A glutamate on one strand of the target, a YwqK family antitoxin from an unclassified Shewanella, stood out in this site: the starting nanobody's CDR1 both leaned against it and hydrogen-bonded to it. All structures and binding effects described here were computed, and none was measured.

Target sequence: MQIEKIKENERTKKYYLDNVLHRDKGPAVIEFNECGTVVYEAYYSKGVNTRGNKPAVITYFDNGNVHTETYLFNSKRHRVDGAAVVSYDENGNVIEQWFFKNGKEQPLQQDLTMVDIEKI

Starting nanobody: QVQLQESGGGLVQPGGSLRLSCAASGRTYGHYSMSWFRQAPGKEREFVAVAEGGGGGTFYADSVQGRFTVSRDDAKNTVYLQMNSLKPEDTAVYYCAIGDSFSPSRRYAYWGQGTQVTVSS

Co-folded model of the target and the binder:
Amino acid sequence: MQIEKIKENERTKKYYLDNVLHRDKGPAVIEFNECGTVVYEAYYSKGVNTRGNKPAVITYFDNGNVHTETYLFNSKRHRVDGAAVVSYDENGNVIEQWFFKNGKEQPLQQDLTMVDIEKI
Amino acid sequence: QVQLQESGGGLVQPGGSLRLSCAASGRTYGHYSMSWFRQAPGKEREFVAVAEGGGGGTFYADSVQGRFTVSRDDAKNTVYLQMNSLKPEDTAVYYCAIGDSFSPSRRYAYWGQGTQVTVSS
């Protein structure tokens, strides 16, 4: 038996299946700023933060433009054919890219700032 | 904008335990990741643990895996680090840090002032 639940308040909306984060179509976690604009979306499948060949986590500036996109496989930063983390300025220009495979930064395409935090 | 205050450090014997806390104030979002770093004298700051926001999981440096547990209480805007089986090599100033994305970029700009942990007989 499957039990679906939605938990929400003025800041967040979360979708659950059988007490884990999950949503078949769309993000399972959404967060809003004070104006009601979406600033965060995260995709979950059966408790795992993951999304096929699309960003699993997207953050937005307060104006609604994309700030960051993160590709995850089994909750680890991972992308075979591109940057697993992409950051944009408020005008949509790419300003940073970081490359990961199974949570490990790839040295050939590193942004200089990535070395300090996720190099494990 | 966001201010972080660590507490719970101190002197402990090898094999002992400590629990660190870090309270965030100011404007925060539930999707922020809350992390612990440490820096021993003469060494570079190193990652210890992260509690990812937005219902994400936890991740640990290999050197502390199985001994340390990170957790968060979003209602209190607080992240915790339970440190068990402490070793002299764990001696360091421990910092909490909070970010607004999965990126460990330079925009990981909210850092606490640190709390000293000393493991010594």
């Amino acid at each position: 038996m499957q039990i679906e639940k939605i938990k929400e308040n003025e800041r967040t909306k979360k979708y659950y299946l059988d007490n884990v984060l999950h949503r078949d179509k769309g993000p399972a976690v959404i967060e809003f700023n004070e104006c009601g604009t979406v600033v965060y979306e995260a995709y979950y499948s059966k408790g795992v933060n993951t999304r096929g060949n699309k960003p699993a986590v997207i953050t937005y500036f307060d104006n609604g433009n994309v700030h960051t996109e993160t590709y995850l496989f089994n909750s680890k930063r991972h992308r075979v054919d591109g940057a697993a983390v992409v950051s944009y300025d408020e005008n949509g220009n790419v300003i940073e890219q970081w490359f990961f495979k199974n949570g490990k930064e790839q040295p050939l395409q590193q942004d200089l700032t990535m070395v300090d935090i996720e190099k494990i | 904008q966001v201010q972080l205050q660590e507490s719970g450090g101190g002197l402990v014997q090898p094999g002992g335990s400590l629990r660190l806390s870090c309270a965030a104030s100011g404007r925060t979002y539930g999707h922020y990741s809350m992390s612990w770093f440490r820096q021993a004298p003469g060494k570079e700051r190193e990652f210890v643990a992260v509690a990812e926001g937005g219902g994400g999981g936890t991740f640990y440096a290999d050197s502390v895996q199985g001994r340390f547990t990170v957790s968060r209480d979003d209602a209190k805007n607080t992240v915790y680090l339970q440190m068990n089986s402490l070793k002299p090599e764990d001696t360091a100033v421990y910092y909490c840090a909070i970010g607004d994305s999965f990126s460990p970029s330079r925009r990981y700009a909210y850092w606490g002032q640190g709390t000293q942990v000393t493991v010594s007989s």

Numbering runs sequentially along each chain, not by an antibody scheme. That glutamate, target Glu31, met binder Tyr29, Gly30 and His31. In the binder's CDR3, Phe102 rested on target Val57, Thr70 and Leu72, and Ser105 lay against target Trp98.

## Position 107

With glycine in place of Arg107, binding was expected to decrease relative to the starting design. This CDR3 arginine had no persistent target partner, and the mutant could not be placed reliably, so the contacts left the loss unexplained.

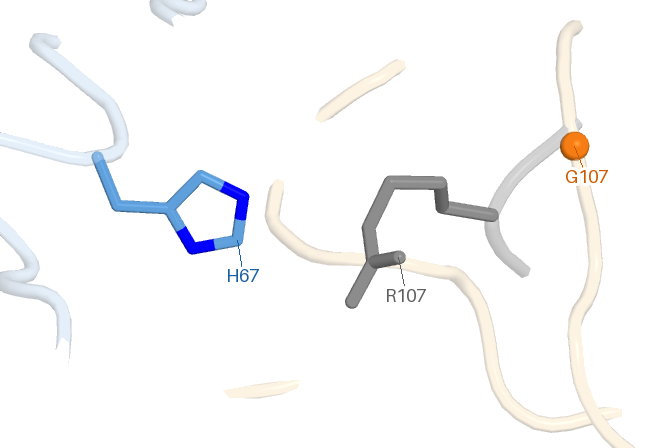
Glycine (orange) in place of binder Arg107 (gray), with target His67 (blue). Throughout, dashed lines are the polar contacts of just the one model drawn; the text goes by what most predictions agree on, which may be fewer bonds.

## Position 30

With asparagine in place of Gly30, the nanobody was predicted to bind less avidly. The glycine had made a backbone hydrogen bond to target Glu31, whereas the mutant had no convincing pose. Perhaps this part of CDR1 accommodated a side chain poorly.

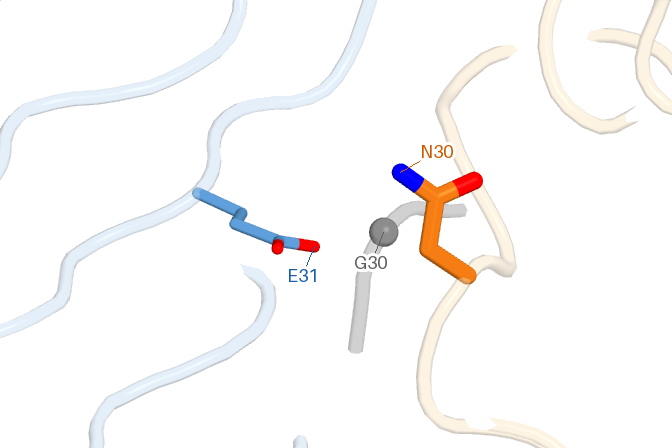
Asparagine in place of binder Gly30, with target Glu31.

## Positions 54 and 104

Leucines in place of Gly54 and Pro104 loosened the modelled hold. Gly54, in CDR2, had grazed target Leu21, Val29, Tyr40 and Tyr44, while Pro104, in CDR3, had brushed target Arg77. The mutant's placement was uncertain, and neither substitution could be blamed alone.

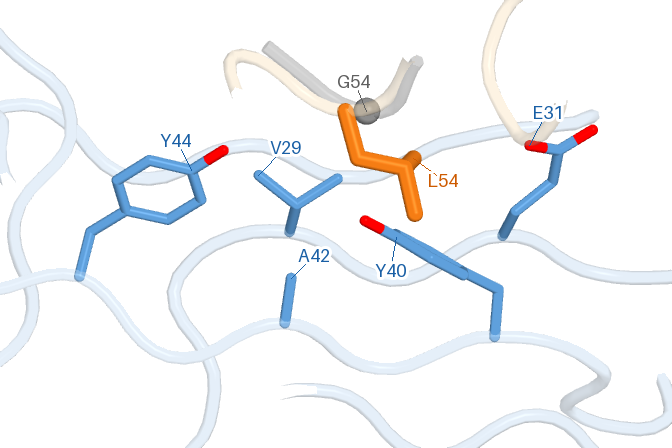
Leucine in place of binder Gly54, overlaid on the earlier pose, with target Val29, Glu31, Tyr40 and Tyr44.

## Position 105

With arginine in place of Ser105, binding was expected to stay about level. Packing against target Trp98 gave way to a salt bridge with target Glu96, apparently an even trade. The starting nanobody remained the best design so far.

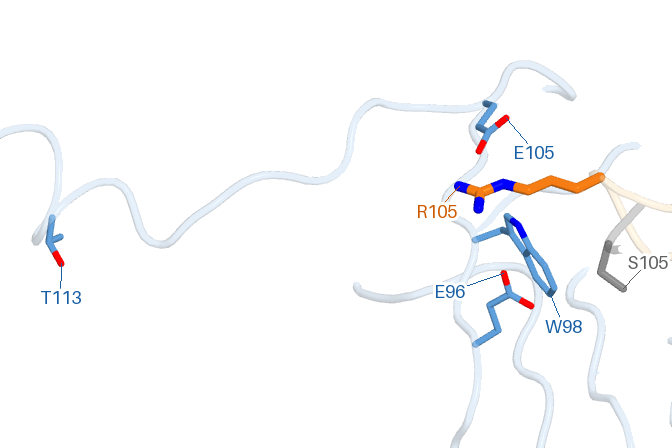
Arginine in place of binder Ser105, with target Glu96 and Trp98.

## Positions 54 and 102

With phenylalanine in place of Gly54 and tyrosine in place of Phe102, the nanobody was predicted to bind far more avidly. Where glycine had offered almost no surface, Phe54 covered target Thr12, Lys14, Val29, Glu31 and Tyr40. Tyr102 kept the old ring's contacts and the backbone hydrogen bond to target Arg77, and now packed against that arginine too.

The pose shifted, and binder Asp100 gained hydrogen bonds to target Thr59 and His67. The new CDR2 packing looked a plausible contributor, but the substitutions arrived together. Both were carried forward.

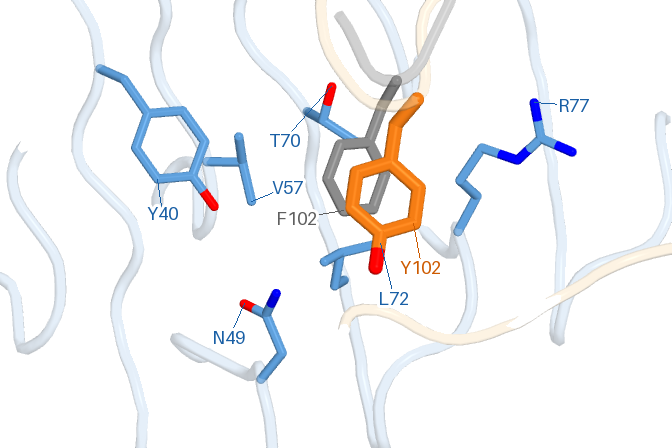
Tyrosine in place of binder Phe102, with target Val57, Thr70, Leu72 and Arg77.

## Position 102

Glutamine in place of Tyr102 gave a looser computed hold than the best design so far. The backbone bond to target Arg77 survived, but the ring's broad packing was replaced by contact with target Thr68. Binder Tyr108 also left target Ile95. New hydrogen bonds from binder Ser103 to target Glu96 and Trp98 apparently could not make up for an aromatic ring on this largely nonpolar patch.

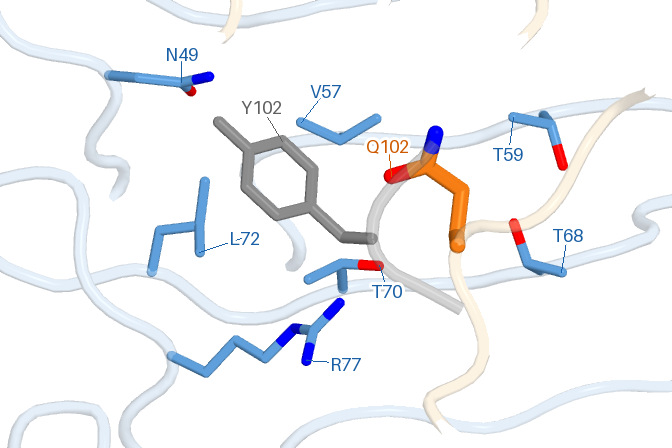
Glutamine in place of binder Tyr102, with target Val57, Thr68, Thr70, Leu72 and Arg77.

## Position 31

Once asparagine stood in place of His31, binding was expected to fall sharply. The histidine had hydrogen-bonded to target Glu31 through both backbone and side chain while lying against target Val39 and Tyr40. The mutant had no dependable pose. Asparagine can also donate hydrogen bonds, so the ring's reach and shape probably mattered.

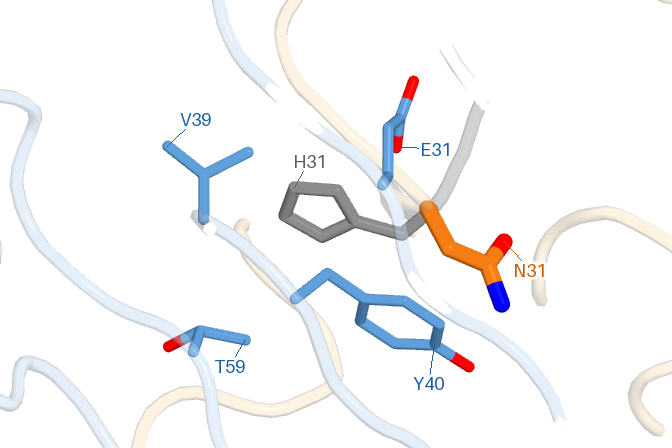
Asparagine in place of binder His31, overlaid on the earlier pose, with target Glu31, Val39 and Tyr40.

## Position 54

With threonine in place of Phe54, the nanobody was predicted to bind much less avidly. Of the ring's target partners, only Val29 remained. The pose moved, and although binder Arg107 gained a salt bridge to target Glu96, other contacts with target Thr59, Arg77 and Ile95 were lost. This single substitution showed that Phe54 mattered, presumably because a small branched side chain could not span the same surface.

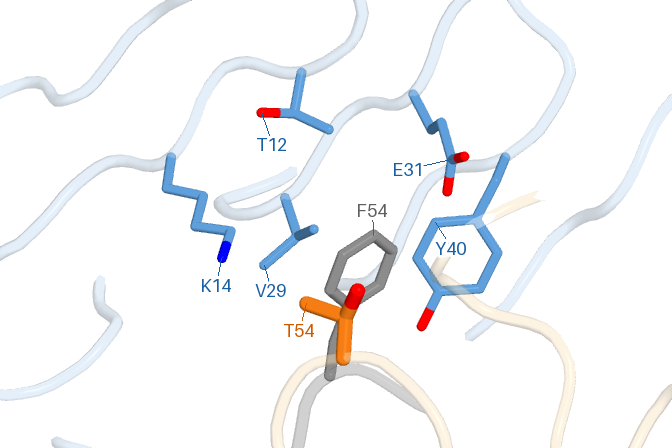
Threonine in place of binder Phe54, with target Thr12, Lys14, Val29, Glu31 and Tyr40.

## Positions 31 and 103

Leucine in place of His31 and glutamine in place of Ser103 left the modelled hold far looser. Ser103 had only skimmed target Val85, and the mutant's position was unresolved. Leucine's side chain cannot hydrogen-bond to target Glu31, a likely cost, though the glutamine may have contributed.

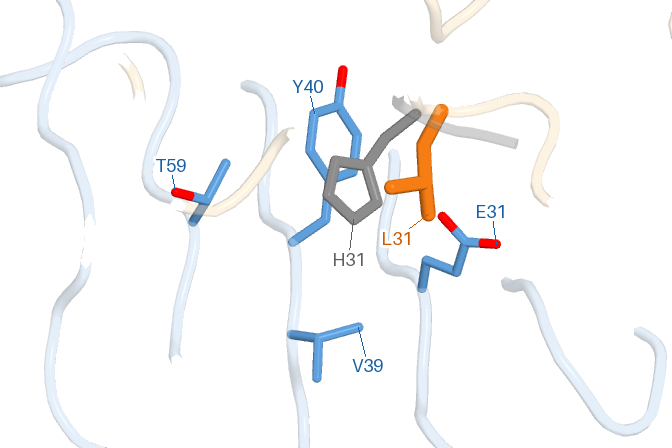
Leucine in place of binder His31, overlaid on the earlier pose, with target Glu31, Val39 and Tyr40.

## Position 29

With leucine in place of Tyr29, binding was expected to decrease. The tyrosine had lain across target Glu31, Asn33 and Val39 and hydrogen-bonded to target Asp62. Leucine, shorter and without a hydroxyl, found no lasting contact, which suggested that hydrophobicity alone was insufficient. The pose also shifted, with CDR3 gaining contacts at target Asn49 and Glu96 but losing others at Thr59 and Val85.

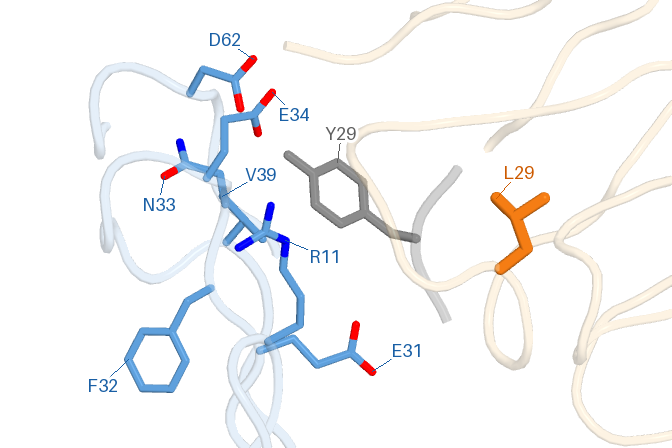
Leucine in place of binder Tyr29, with target Glu31, Asn33, Val39 and Asp62.

## Positions 30 and 105

With phenylalanine in place of Gly30 and lysine in place of Ser105, predicted binding was far weaker. Locally, both looked reasonable. Phe30 kept the backbone bond and packed against target Arg11, Thr12 and Glu31. Lys105 replaced serine's hydrogen bond to target Glu96 with a salt bridge and leaned on target Trp98. Binder Asp100, however, lost target Thr59 and His67. The added bulk may have disturbed the wider fit, but the contacts did not clearly explain so large a drop.

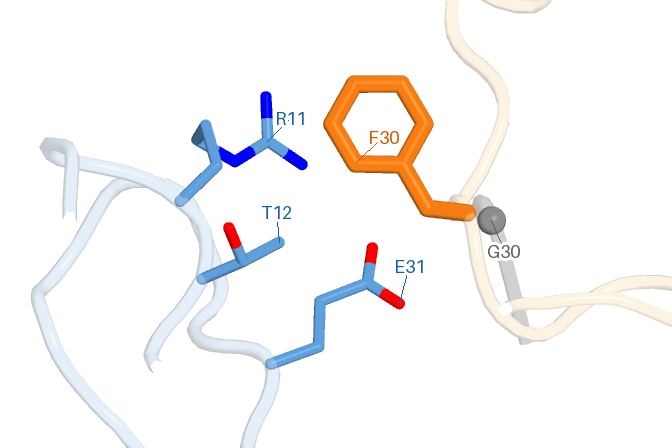
Phenylalanine in place of binder Gly30, with target Arg11, Thr12 and Glu31.

## Positions 27 and 31

Glutamine in place of Arg27 and arginine in place of His31 greatly loosened the computed hold. Arg27 had only brushed target Asn33, and no trustworthy pose emerged for the mutant. Although the substitutions were not separated, a positive charge near target Glu31 seemed a poor replacement for histidine's compact ring.

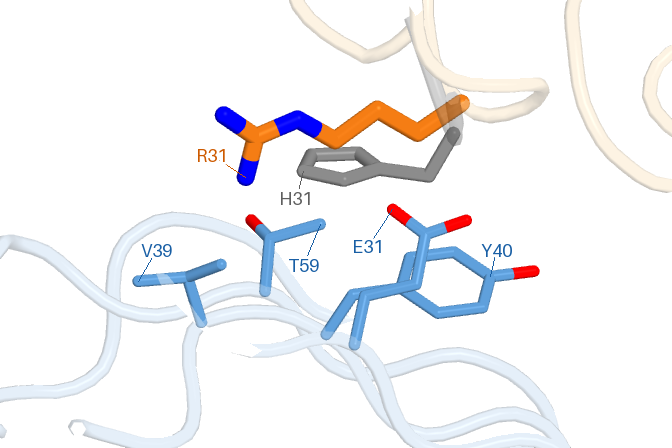
Arginine in place of binder His31, with target Glu31, Val39 and Tyr40.

## Position 101

Once proline stood in place of Ser101, binding was expected to increase over the best design so far. Serine had hovered over the target's strands, whereas proline settled against target Tyr40, Val57 and Thr59. Its nonpolar ring probably suited that surface and may have stiffened CDR3.

Binder Phe54 gained a backbone hydrogen bond to target Tyr44, and binder Arg107 gained packing and a salt bridge with target Glu96. Binder Asp100 lost its bonds to target Thr59 and His67, so these were evidently dispensable here. Pro101 was carried forward.

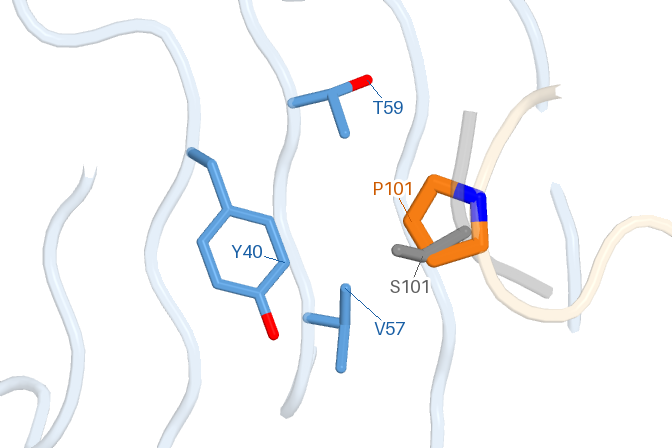
Proline in place of binder Ser101, with target Tyr40, Val57 and Thr59.

## Positions 27 and 29

With leucine in place of Arg27 and isoleucine in place of Tyr29, the nanobody was predicted to bind far less avidly. Arg27 had by now formed salt bridges with target Glu34 and Asp62, and Tyr29 still covered target Glu31, Asn33 and Val39. The mutant could not be placed with confidence, plausibly because aliphatic side chains supplied neither the charge nor the flat ring.

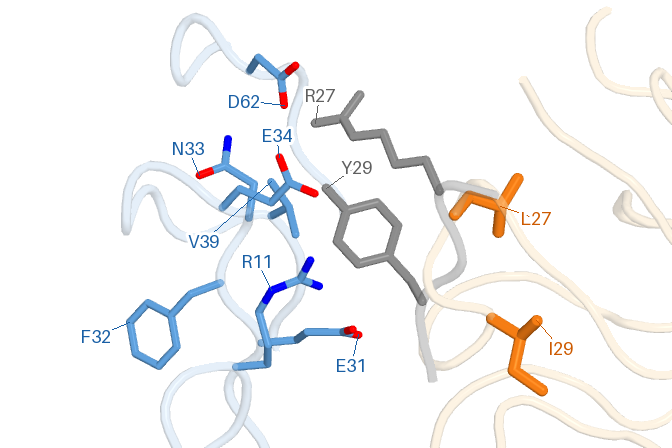
Leucine and isoleucine in place of binder Arg27 and Tyr29, with target Glu31, Asn33, Glu34, Val39 and Asp62.

## Positions 54 and 99

Leucines in place of Phe54 and Gly99 made the modelled hold much looser. Leu54 retained target Lys14, Val29 and Tyr40 but lost Thr12, Glu31 and the bond to Tyr44. Position 99 had no stable target contact before or after. The pose shifted, giving binder Tyr29 and Tyr102 new contacts while parting binder Arg27 from target Glu34 and binder Pro101 from target Val57. Leucine seemed an incomplete stand-in for the ring, though Leu99 could also have distorted CDR3.

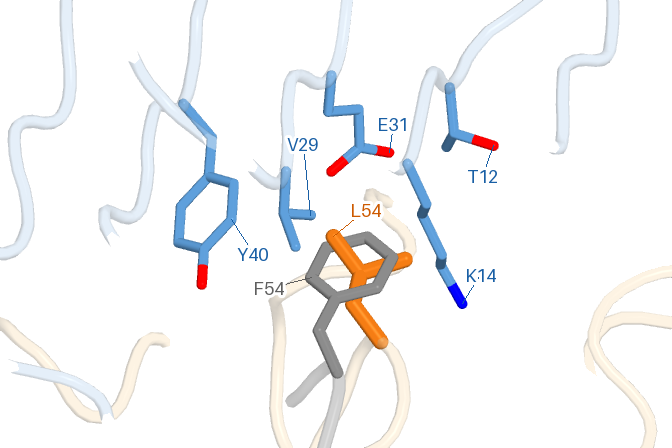
Leucine in place of binder Phe54, with target Thr12, Lys14, Val29, Glu31 and Tyr40.

## Positions 55 and 107

With valine in place of Gly55 and isoleucine in place of Arg107, binding was expected to drop steeply. Glycine had grazed target Tyr44, and valine added only a light touch on target Leu21. Ile107 lost arginine's packing and salt bridge with target Glu96. Elsewhere, contacts with target Glu34, Tyr44 and Thr68 lapsed, although binder Tyr29 regained target Asp62. The missing charge and a less flexible CDR2 were both possible causes.

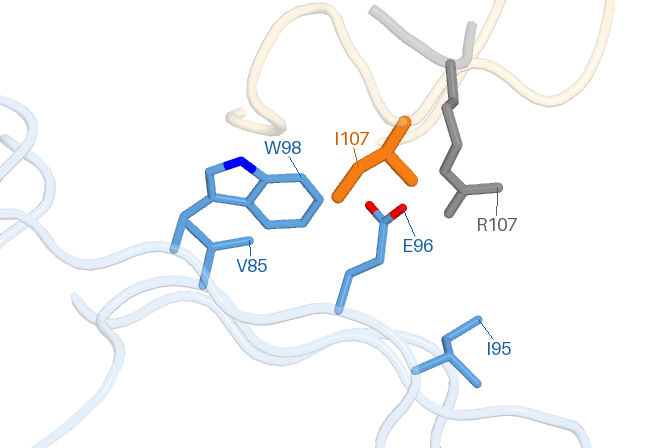
Isoleucine in place of binder Arg107, with target Val85, Ile95, Glu96 and Trp98.

## What the predictions favored

The best design overall carried phenylalanine in place of Gly54, proline in place of Ser101 and tyrosine in place of Phe102. It had a confidently modelled interface and was predicted to bind far better than the start.

Final sequence: QVQLQESGGGLVQPGGSLRLSCAASGRTYGHYSMSWFRQAPGKEREFVAVAEGFGGGTFYADSVQGRFTVSRDDAKNTVYLQMNSLKPEDTAVYYCAIGDPYSPSRRYAYWGQGTQVTVSS

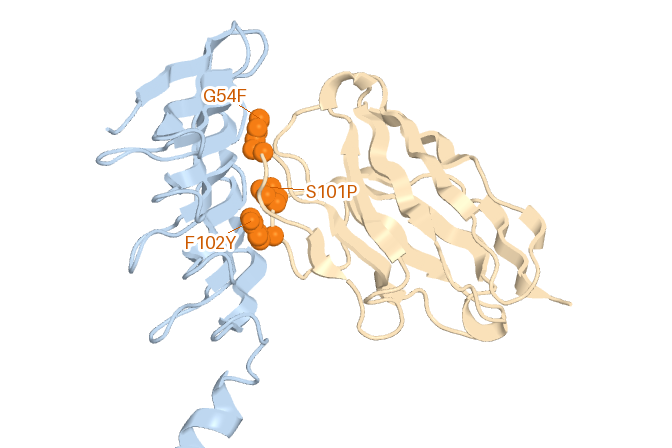
The final complex, with the target pale blue, the binder pale orange and the side chains changed from the start as orange spheres.

The predictions favored rings laid across the target's strands. On the binder, that meant phenylalanine at 54 over the patch around target Val29 and Tyr40, proline at 101 against target Val57 and Thr59, and an aromatic residue at 102 beside target Leu72 and Arg77. Tyrosine was never compared with phenylalanine there in isolation. Around target Glu31, the preference was for tyrosine at binder position 29, glycine at 30 and histidine at 31. Binder arginines at 27 and 107 complemented the acidic flanks, target Glu34 and Asp62 on one side and Glu96 on the other.

The predictions argued against trading the aromatic rings for aliphatic or flexible polar side chains, enlarging binder Gly30, or removing those arginines, although several of these lessons rested on paired substitutions. An extra salt bridge from binder position 105 brought no predicted gain by itself. The favored designs added close packing while leaving the CDR1 hydrogen bonds to target Glu31 intact.